User: How does a small protein grip a surface where exposed hydrophobic side chains sit among long, positively charged arginines? The target is small ribosomal subunit protein uS5 from the Parcubacteria group, and the binder is a 67-residue minibinder.

Target: MRRSRNPRQRKRQERSNTGGENLEQRVIQIDRVARVMRGGKRMSFRACVVVGNRQGKIGMGVKKGADVASAVQKASEQAKKYLQDIKLTPEGTIPHRVEQKYTAARILLKPAPEGSGIIAGGAMRPVLELAGIKNVIGKMLGSRNKINNVRATLEGLQQLKEPKIRNSKKDTSSQVKV

Starting binder: PPRPIRLSEFTDEQARALLAAYEAGDEEGARRVARRAGISDELVEAHGGIFDAVTDVIVEFVDELNQ

Computed backbone of the complex, before any changes:
Amino acid sequence: MRRSRNPRQRKRQERSNTGGENLEQRVIQIDRVARVMRGGKRMSFRACVVVGNRQGKIGMGVKKGADVASAVQKASEQAKKYLQDIKLTPEGTIPHRVEQKYTAARILLKPAPEGSGIIAGGAMRPVLELAGIKNVIGKMLGSRNKINNVRATLEGLQQLKEPKIRNSKKDTSSQVKV
Amino acid sequence: PPRPIRLSEFTDEQARALLAAYEAGDEEGARRVARRAGISDELVEAHGGIFDAVTDVIVEFVDELNQ
């Protein structure tokens, strides 16, 4: 007998119709953290969560909890509290090349033409997706540690500068804000 | 690298049992769940043990629960 008709799929229905911001989250990593105490082992859990609106707002959180649900909830709250705006081109790419290092993680982000999609591996991809970048090339040049690569990507996105304005200095409503 | 083990290889009941075993540190319980889902012991050991082998399954399931 095949599995029941995708019971998990019911939970994957779009939830983006909540009021206000259409924030989505992705759990990136969960680790078991053992503490050895005189009375025996004690476990805690660490979660890394990324949150974004696919429209230039992106944030991350890393938190510990007594169980997995608690760690994820705390990490999600941290990510939402520290949402950041990034500067995107109207074409849905980034305005210029960026390299960023965080500990042993090194990342490279490059603009890509319309239709390219997100060409990025590992933990960079969900960050770029939730940030709302549609066309970009991302490369991991150092450690493949997921948490460190998420942070490096987020810090790299923060380096993006406003796209150059070719028509008029007075019309900023159609351009990336400061 | 060994083939990835995905959430789609587990029923909802199995994924819940797997998460419970993961949180409790119950390696034998988690191995039993994996075997019932058709995951070979050889694949588990290729990942470096049961909790390493199912970490991505746990992440996917927890992500699903938080939607």

Reply: It has to cover the greasy patches while giving nearby polar groups suitable partners. All structures and binding outcomes here are computed, not measured. In the starting model, the binder's helices 1 and 4 face the target's strand residues Arg26, Val27, Ile30, Arg32 and Phe45, along with Val68 on a helix.

User: Is the A15E variant predicted to out-bind the starting design?

Reply: Yes, and it becomes the baseline. Ala15, in binder helix 1, only grazes the target's Arg8, and glutamate finds no steady partner. The pose shifts, and binder Leu7 leaves that arginine. Added negative charge may suit such a basic target, but the contacts don't explain the gain.

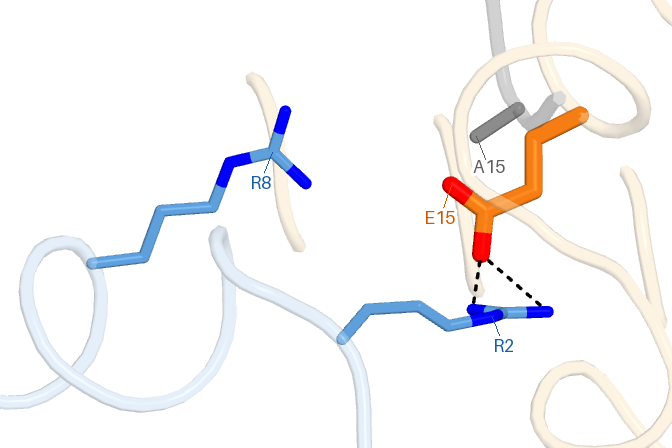
A15E near target Arg2 and Arg8, with the old side chain gray, the new one orange and target residues blue. Here and below, any dashes link polar atoms that lie close in one sampled model; the text follows the consensus of the predictions, so the two can differ.

User: Is predicted binding enhanced by D12Y+L19G?

Reply: No, it is greatly diminished, with no reliable pose. In helix 1, baseline Asp12 forms a salt bridge with the target's Arg3, and Leu19 brushes its Val68. Tyrosine removes the charge and glycine may loosen the helix, so either could be responsible.

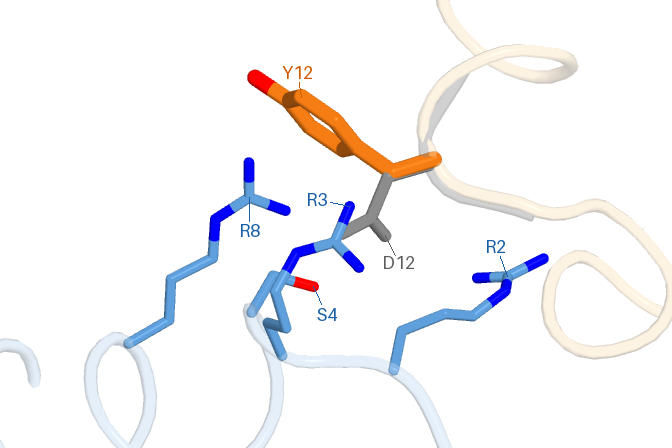
D12Y overlaid on the baseline pose, with target Arg2, Arg3, Ser4 and Arg8.

User: How would F51L change the modelled interaction?

Reply: It would weaken it sharply. Phe51, in helix 4, rests against the target's Arg32, which leucine scarcely reaches, and binder Tyr22 also loses contact with target Ile30. An aromatic face probably supports arginine better than a smaller, branched chain does.

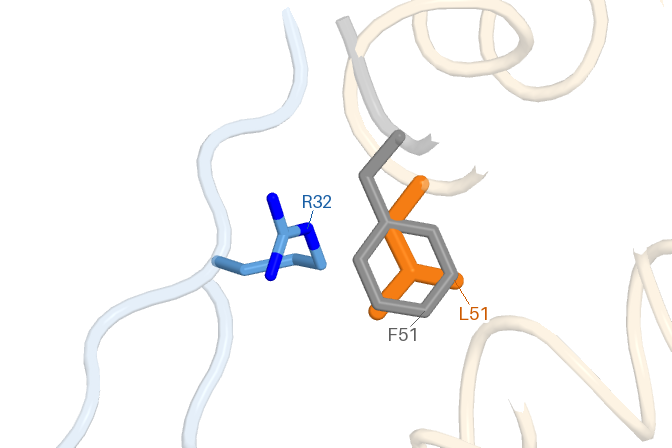
F51L beside target Arg32.

User: How would you describe the expected impact of V62E on binding?

Reply: Strongly negative, with no convincing placement for the binder. Val62, in helix 4, sits against the target's Ile30 and Val68. A carboxylate there would likely give up water without finding a countercharge.

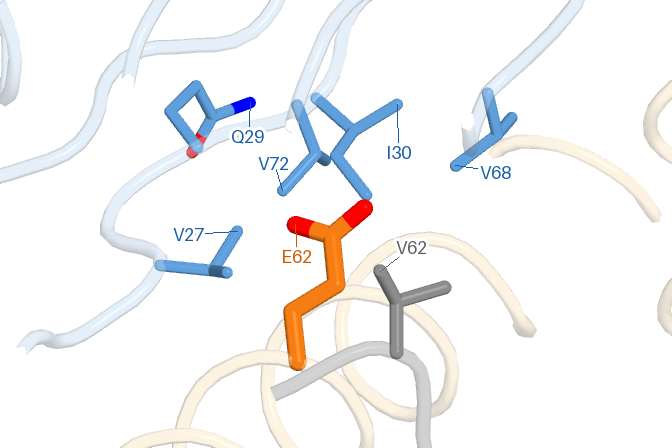
V62E overlaid on the baseline pose, with target Val27, Gln29, Ile30, Val68 and Val72.

User: Could F10L give the binder a tighter hold?

Reply: No, the predicted hold is looser. Phe10, in a binder loop, hydrogen-bonds through its backbone to the target's Arg2, whereas leucine merely skims Arg3. Since that bond uses the backbone, the ring may help indirectly by positioning the loop.

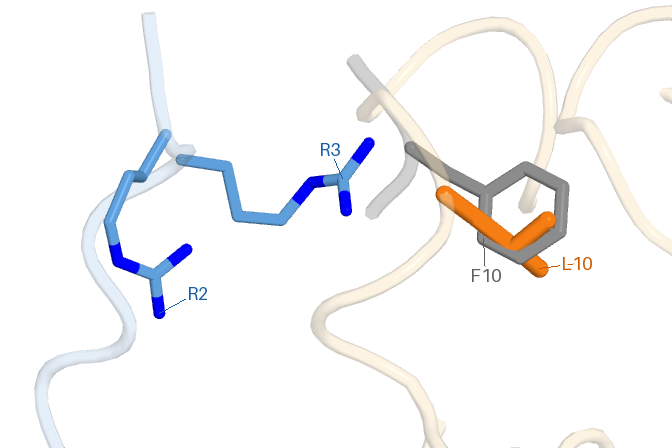
F10L near target Arg2 and Arg3.

User: Does the G25S variant retain less predicted affinity than the baseline?

Reply: No, it holds more, and the baseline becomes A15E+G25S. Gly25, in the loop after helix 1, hardly meets the target's Arg32, while serine hydrogen-bonds to it. That new bond plausibly explains the gain, giving the arginine another partner alongside binder Tyr22 and Phe51.

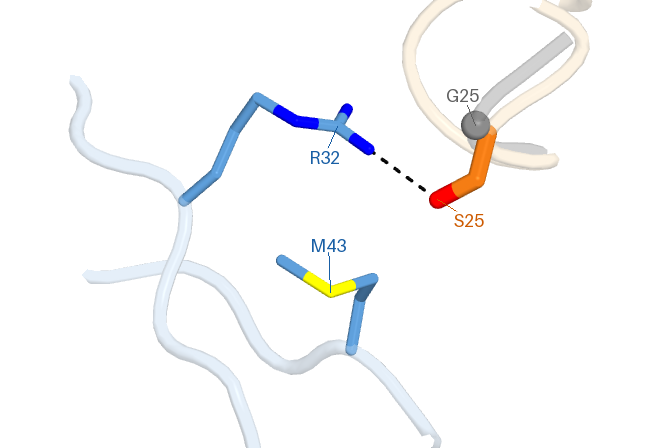
G25S with target Arg32 and Met43.

User: Can Y22F+D63Y out-bind this baseline?

Reply: No, it is predicted to fall far short. In helix 1, Phe22 keeps the tyrosine's backbone bond to target Arg32 and its packing on Arg32, Phe45 and Val68, and adds Ile30. In helix 4, Tyr63 touches and hydrogen-bonds to target Arg26, but gives up the aspartate's salt bridge there and its packing and backbone bond with Val27. Binder Gln67 also loses its bond to the backbone of target Gln25. The visible losses point toward position 63, though the pair can't settle the blame.

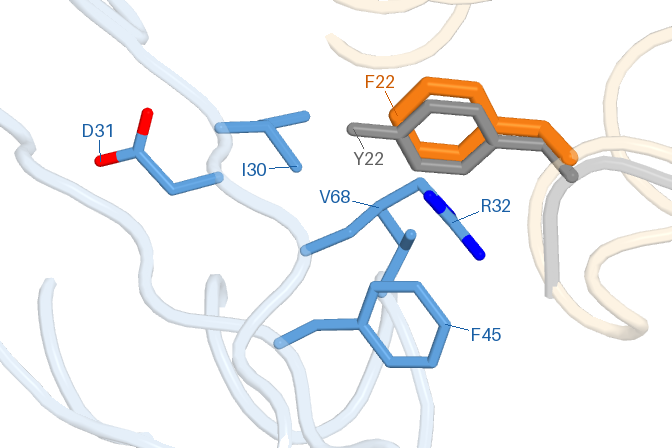
Y22F with target Ile30, Asp31, Arg32, Phe45 and Val68.

User: Does E23V enhance binding in the model?

Reply: No, it diminishes it severely, leaving no dependable pose. Glu23, in helix 1, lies against the target's Phe45 and Val68 and hydrogen-bonds to the Val68 backbone, despite the like charge of target Asp67 nearby. Valine removes that repulsion but can't make the bond, which apparently matters more.

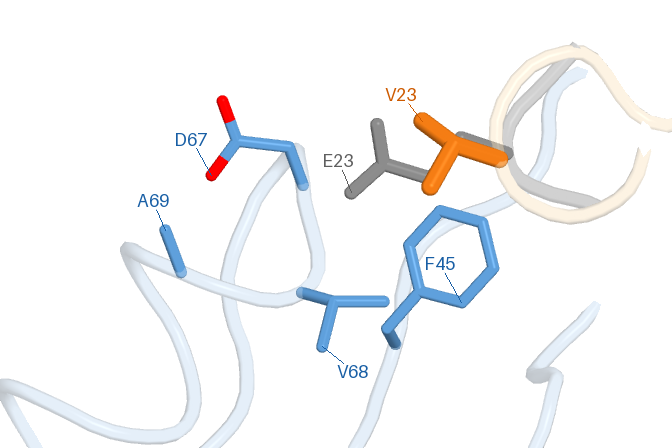
E23V overlaid on the baseline pose, with target Phe45, Asp67, Val68 and Ala69.

User: What would F51Q do to the predicted interaction?

Reply: It would weaken it greatly, and no clear pose emerges. Glutamine offers polar groups but no ring to lay against the target's Arg32. Taken with leucine's result, this suggests that binder position 51 needs an aromatic surface.

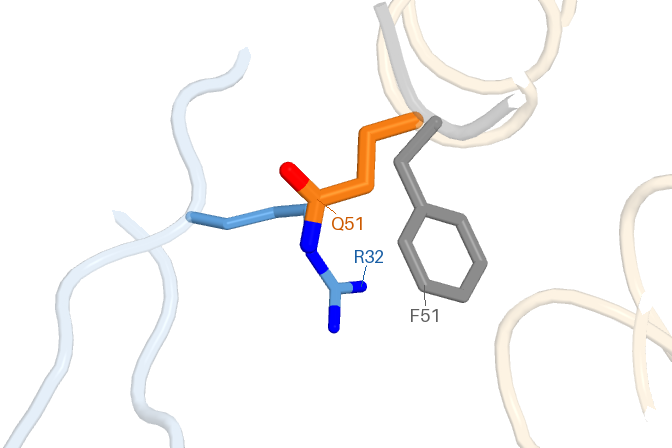
F51Q overlaid on the baseline pose, beside target Arg32.

User: What impact is Q67M expected to have on binding?

Reply: Negative, most likely. Gln67, the binder's terminal residue, hydrogen-bonds to the backbone of target Gln25. Methionine leans on target Arg26 instead, and binder Asp63 loses its salt bridge to that arginine. The new packing seems a poor exchange for those polar links.

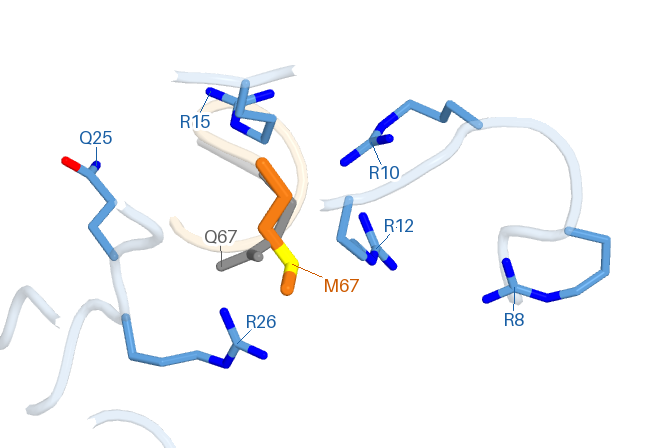
Q67M with target Arg8, Arg10, Arg12, Arg15, Gln25 and Arg26.

User: Could V59W tighten the hold?

Reply: No, the modelled hold is much looser, with no trustworthy pose. Val59, in helix 4, nestles against the target's Val27, Gln29 and Ile30. Tryptophan is probably too bulky where helix and strand lie so close.

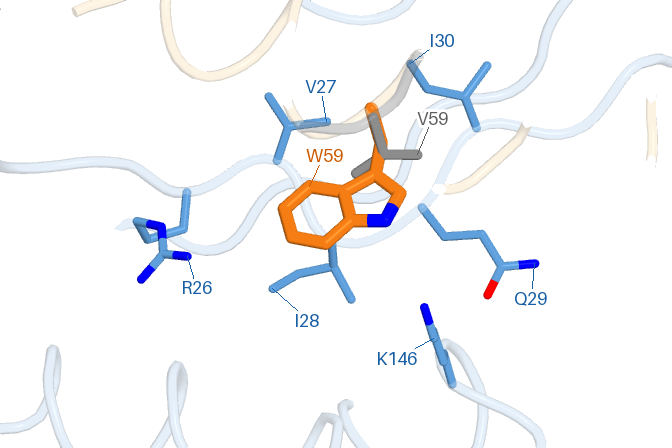
V59W overlaid on the baseline pose, with target Arg26, Val27, Ile28, Gln29, Ile30 and Lys146.

User: Does V59A retain less affinity than the baseline?

Reply: Yes, far less, by prediction. Alanine reaches only Val27 of those target residues, and the pose shifts. Binder Ile58 gains target Val68, but binder Val62 leaves Ile30 and binder Gln67 loses its bond to Gln25. With both larger and smaller residues losing, this spot appears to be sized for valine.

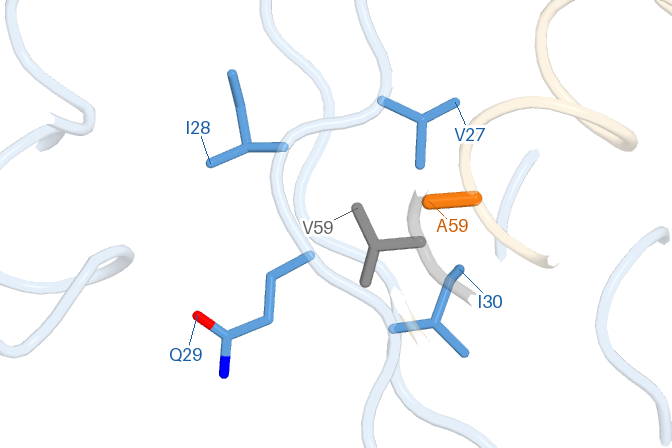
V59A with target Val27, Ile28, Gln29 and Ile30.

User: Can D63Y alone out-bind the baseline?

Reply: No, it falls far short in the prediction and has no settled pose. Binder Asp63 pairs with the target's Arg26 and hydrogen-bonds to the Val27 backbone, a close fit that a long aromatic side chain probably can't copy. D63Y could therefore account for the earlier double variant's loss, though that doesn't clear Y22F.

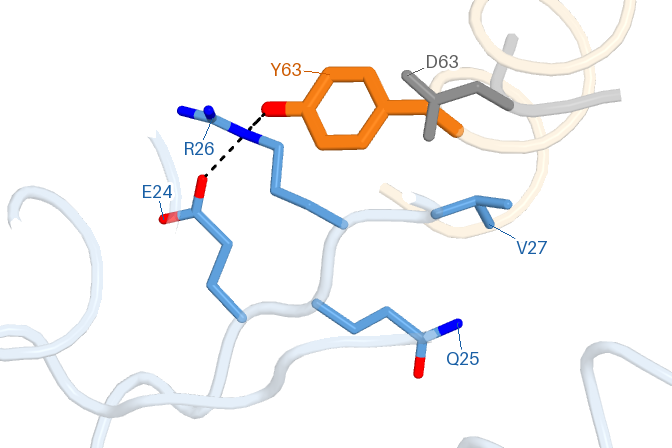
D63Y with target Glu24, Gln25, Arg26 and Val27.

User: Is computed binding enhanced by F61P?

Reply: No, it is heavily diminished, and the pose becomes uncertain. Binder Phe61 has only glancing contact with the target's Arg8, so the cause is probably structural. Proline lacks a backbone NH and would disrupt helix 4, which carries much of the interface.

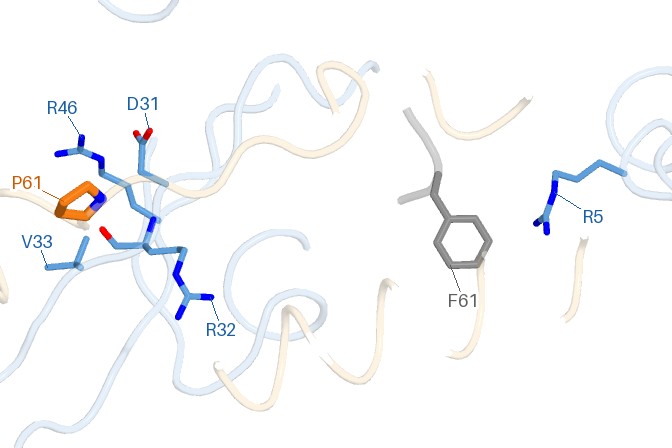
F61P overlaid on the baseline pose, with target Arg5, Asp31, Arg32, Val33 and Arg46.

User: How would E23D+D63N change the interaction?

Reply: It is predicted to strengthen it, and both mutations join the baseline. Binder Asp23 keeps the bond to the target's Val68 backbone and trades packing on Phe45 and Val68 for Asp67, whose like charge remains close. Binder Asn63 gives up the salt bridge but still packs on target Arg26 and Val27 and bonds to the Val27 backbone.

The pose shifts too. Binder Ile58 and Asn66 gain contact with target Val68 and Gln25, respectively. Binder Asp56 loses its salt bridge to target Lys146, while binder Val59 and Val62 leave Gln29 and Ile30. Neither mutation can be credited alone, but both preserve backbone bonds, which may matter more than those salt bridges.

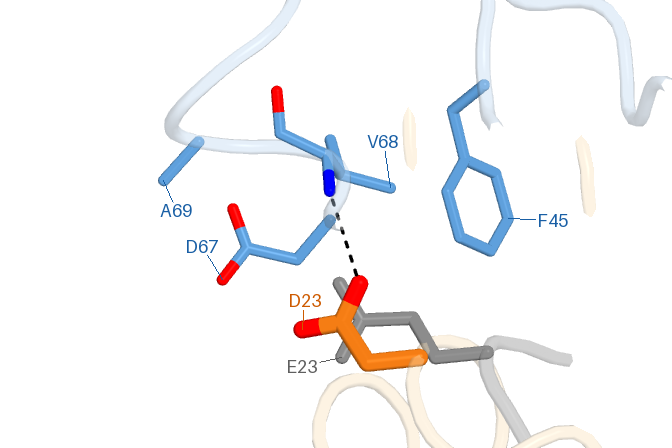
E23D with target Phe45, Asp67, Val68 and Ala69.

User: How would you describe the impact of S25G on this baseline?

Reply: Strongly negative, according to the model. Restoring glycine removes the hydrogen bond to the target's Arg32 and leaves only faint contact. The pose shifts, and binder Asp12 and Glu15 gain salt bridges to target Arg3, which don't make up the loss. This supports the serine's bond as the source of its benefit.

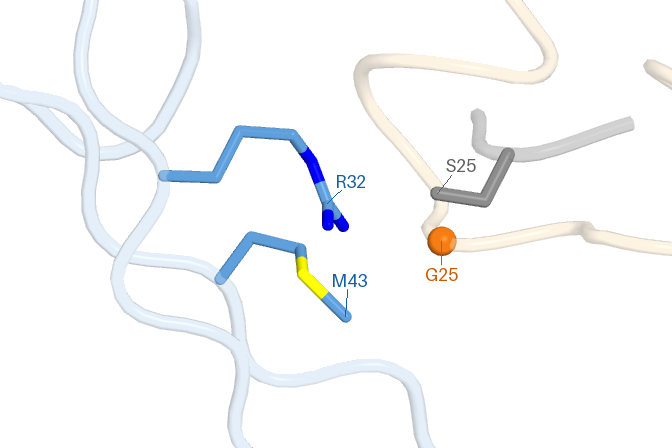
S25G with target Arg32 and Met43.

User: Could Y22F+S25G give a tighter hold?

Reply: No, a much looser one is predicted, without a credible pose. Both binder positions contact the target's Arg32 in the baseline, and each loses a hydroxyl. S25G is already very costly alone, so the share due to Y22F is unclear.

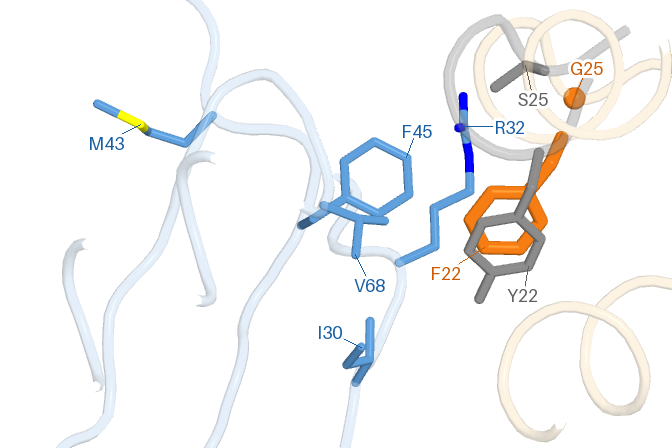
Y22F+S25G with target Ile30, Arg32, Met43, Phe45 and Val68.

User: Does S8A+Y22F retain less predicted affinity than the baseline?

Reply: Yes, far less, and the binder finds no reliable placement. Ser8, in a binder loop, has no lasting target contact, while Tyr22 packs on the target's Arg32, Phe45 and Val68. That casts suspicion on losing the tyrosine hydroxyl, but Y22F is never tested alone, and Ser8 could matter to the binder's fold.

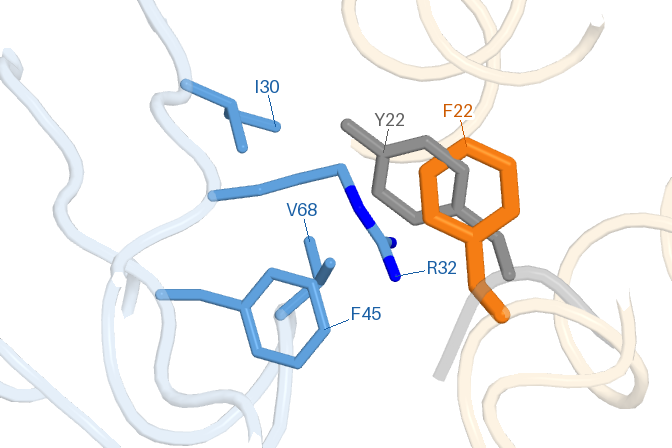
Y22F overlaid on the baseline pose, with target Ile30, Arg32, Phe45 and Val68.

User: Which design comes out best overall?

Reply: The one carrying A15E+E23D+G25S+D63N. It is predicted to bind far better than the start, with a confidently modelled interface.

Its sequence: PPRPIRLSEFTDEQERALLAAYDASDEEGARRVARRAGISDELVEAHGGIFDAVTDVIVEFVNELNQ

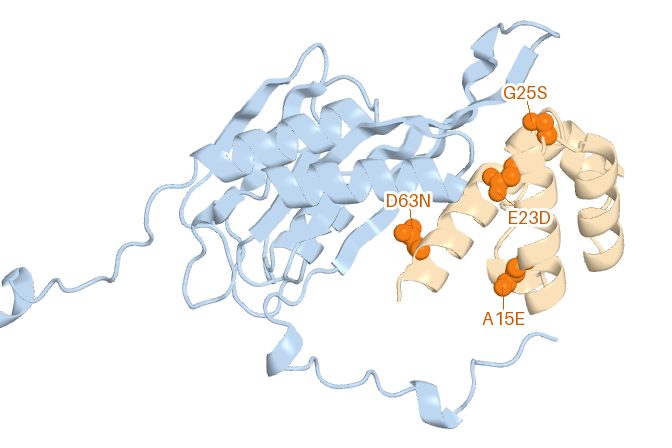
The whole final complex, with the target pale blue, the binder pale orange and side chains that differ from the start as orange spheres.

User: What does this target want from a binder?

Reply: The predictions favor surrounding the target's Arg32 with an aromatic ring at binder position 51, a hydrogen-bonding serine at 25, and tyrosine at 22, which also covers target Phe45 and Val68. They favor hydrophobic residues on helix 4: valine at 59 against target Val27 and Ile30, Ile58 against Val68, and Val62, now against Val72. At binder positions 23 and 63, they favor short polar side chains that bond to the backbone of target Val68 and Val27. Keeping binder Phe10 and Gln67 also looks worthwhile.

They disfavor a much larger or smaller residue at binder position 59, an acid at 62, valine at 23, tyrosine at 63 and proline within helix 4. Salt bridges to the target's N-terminal arginines change partners between models, so they look like less dependable anchors than close packing and well-placed hydrogen bonds.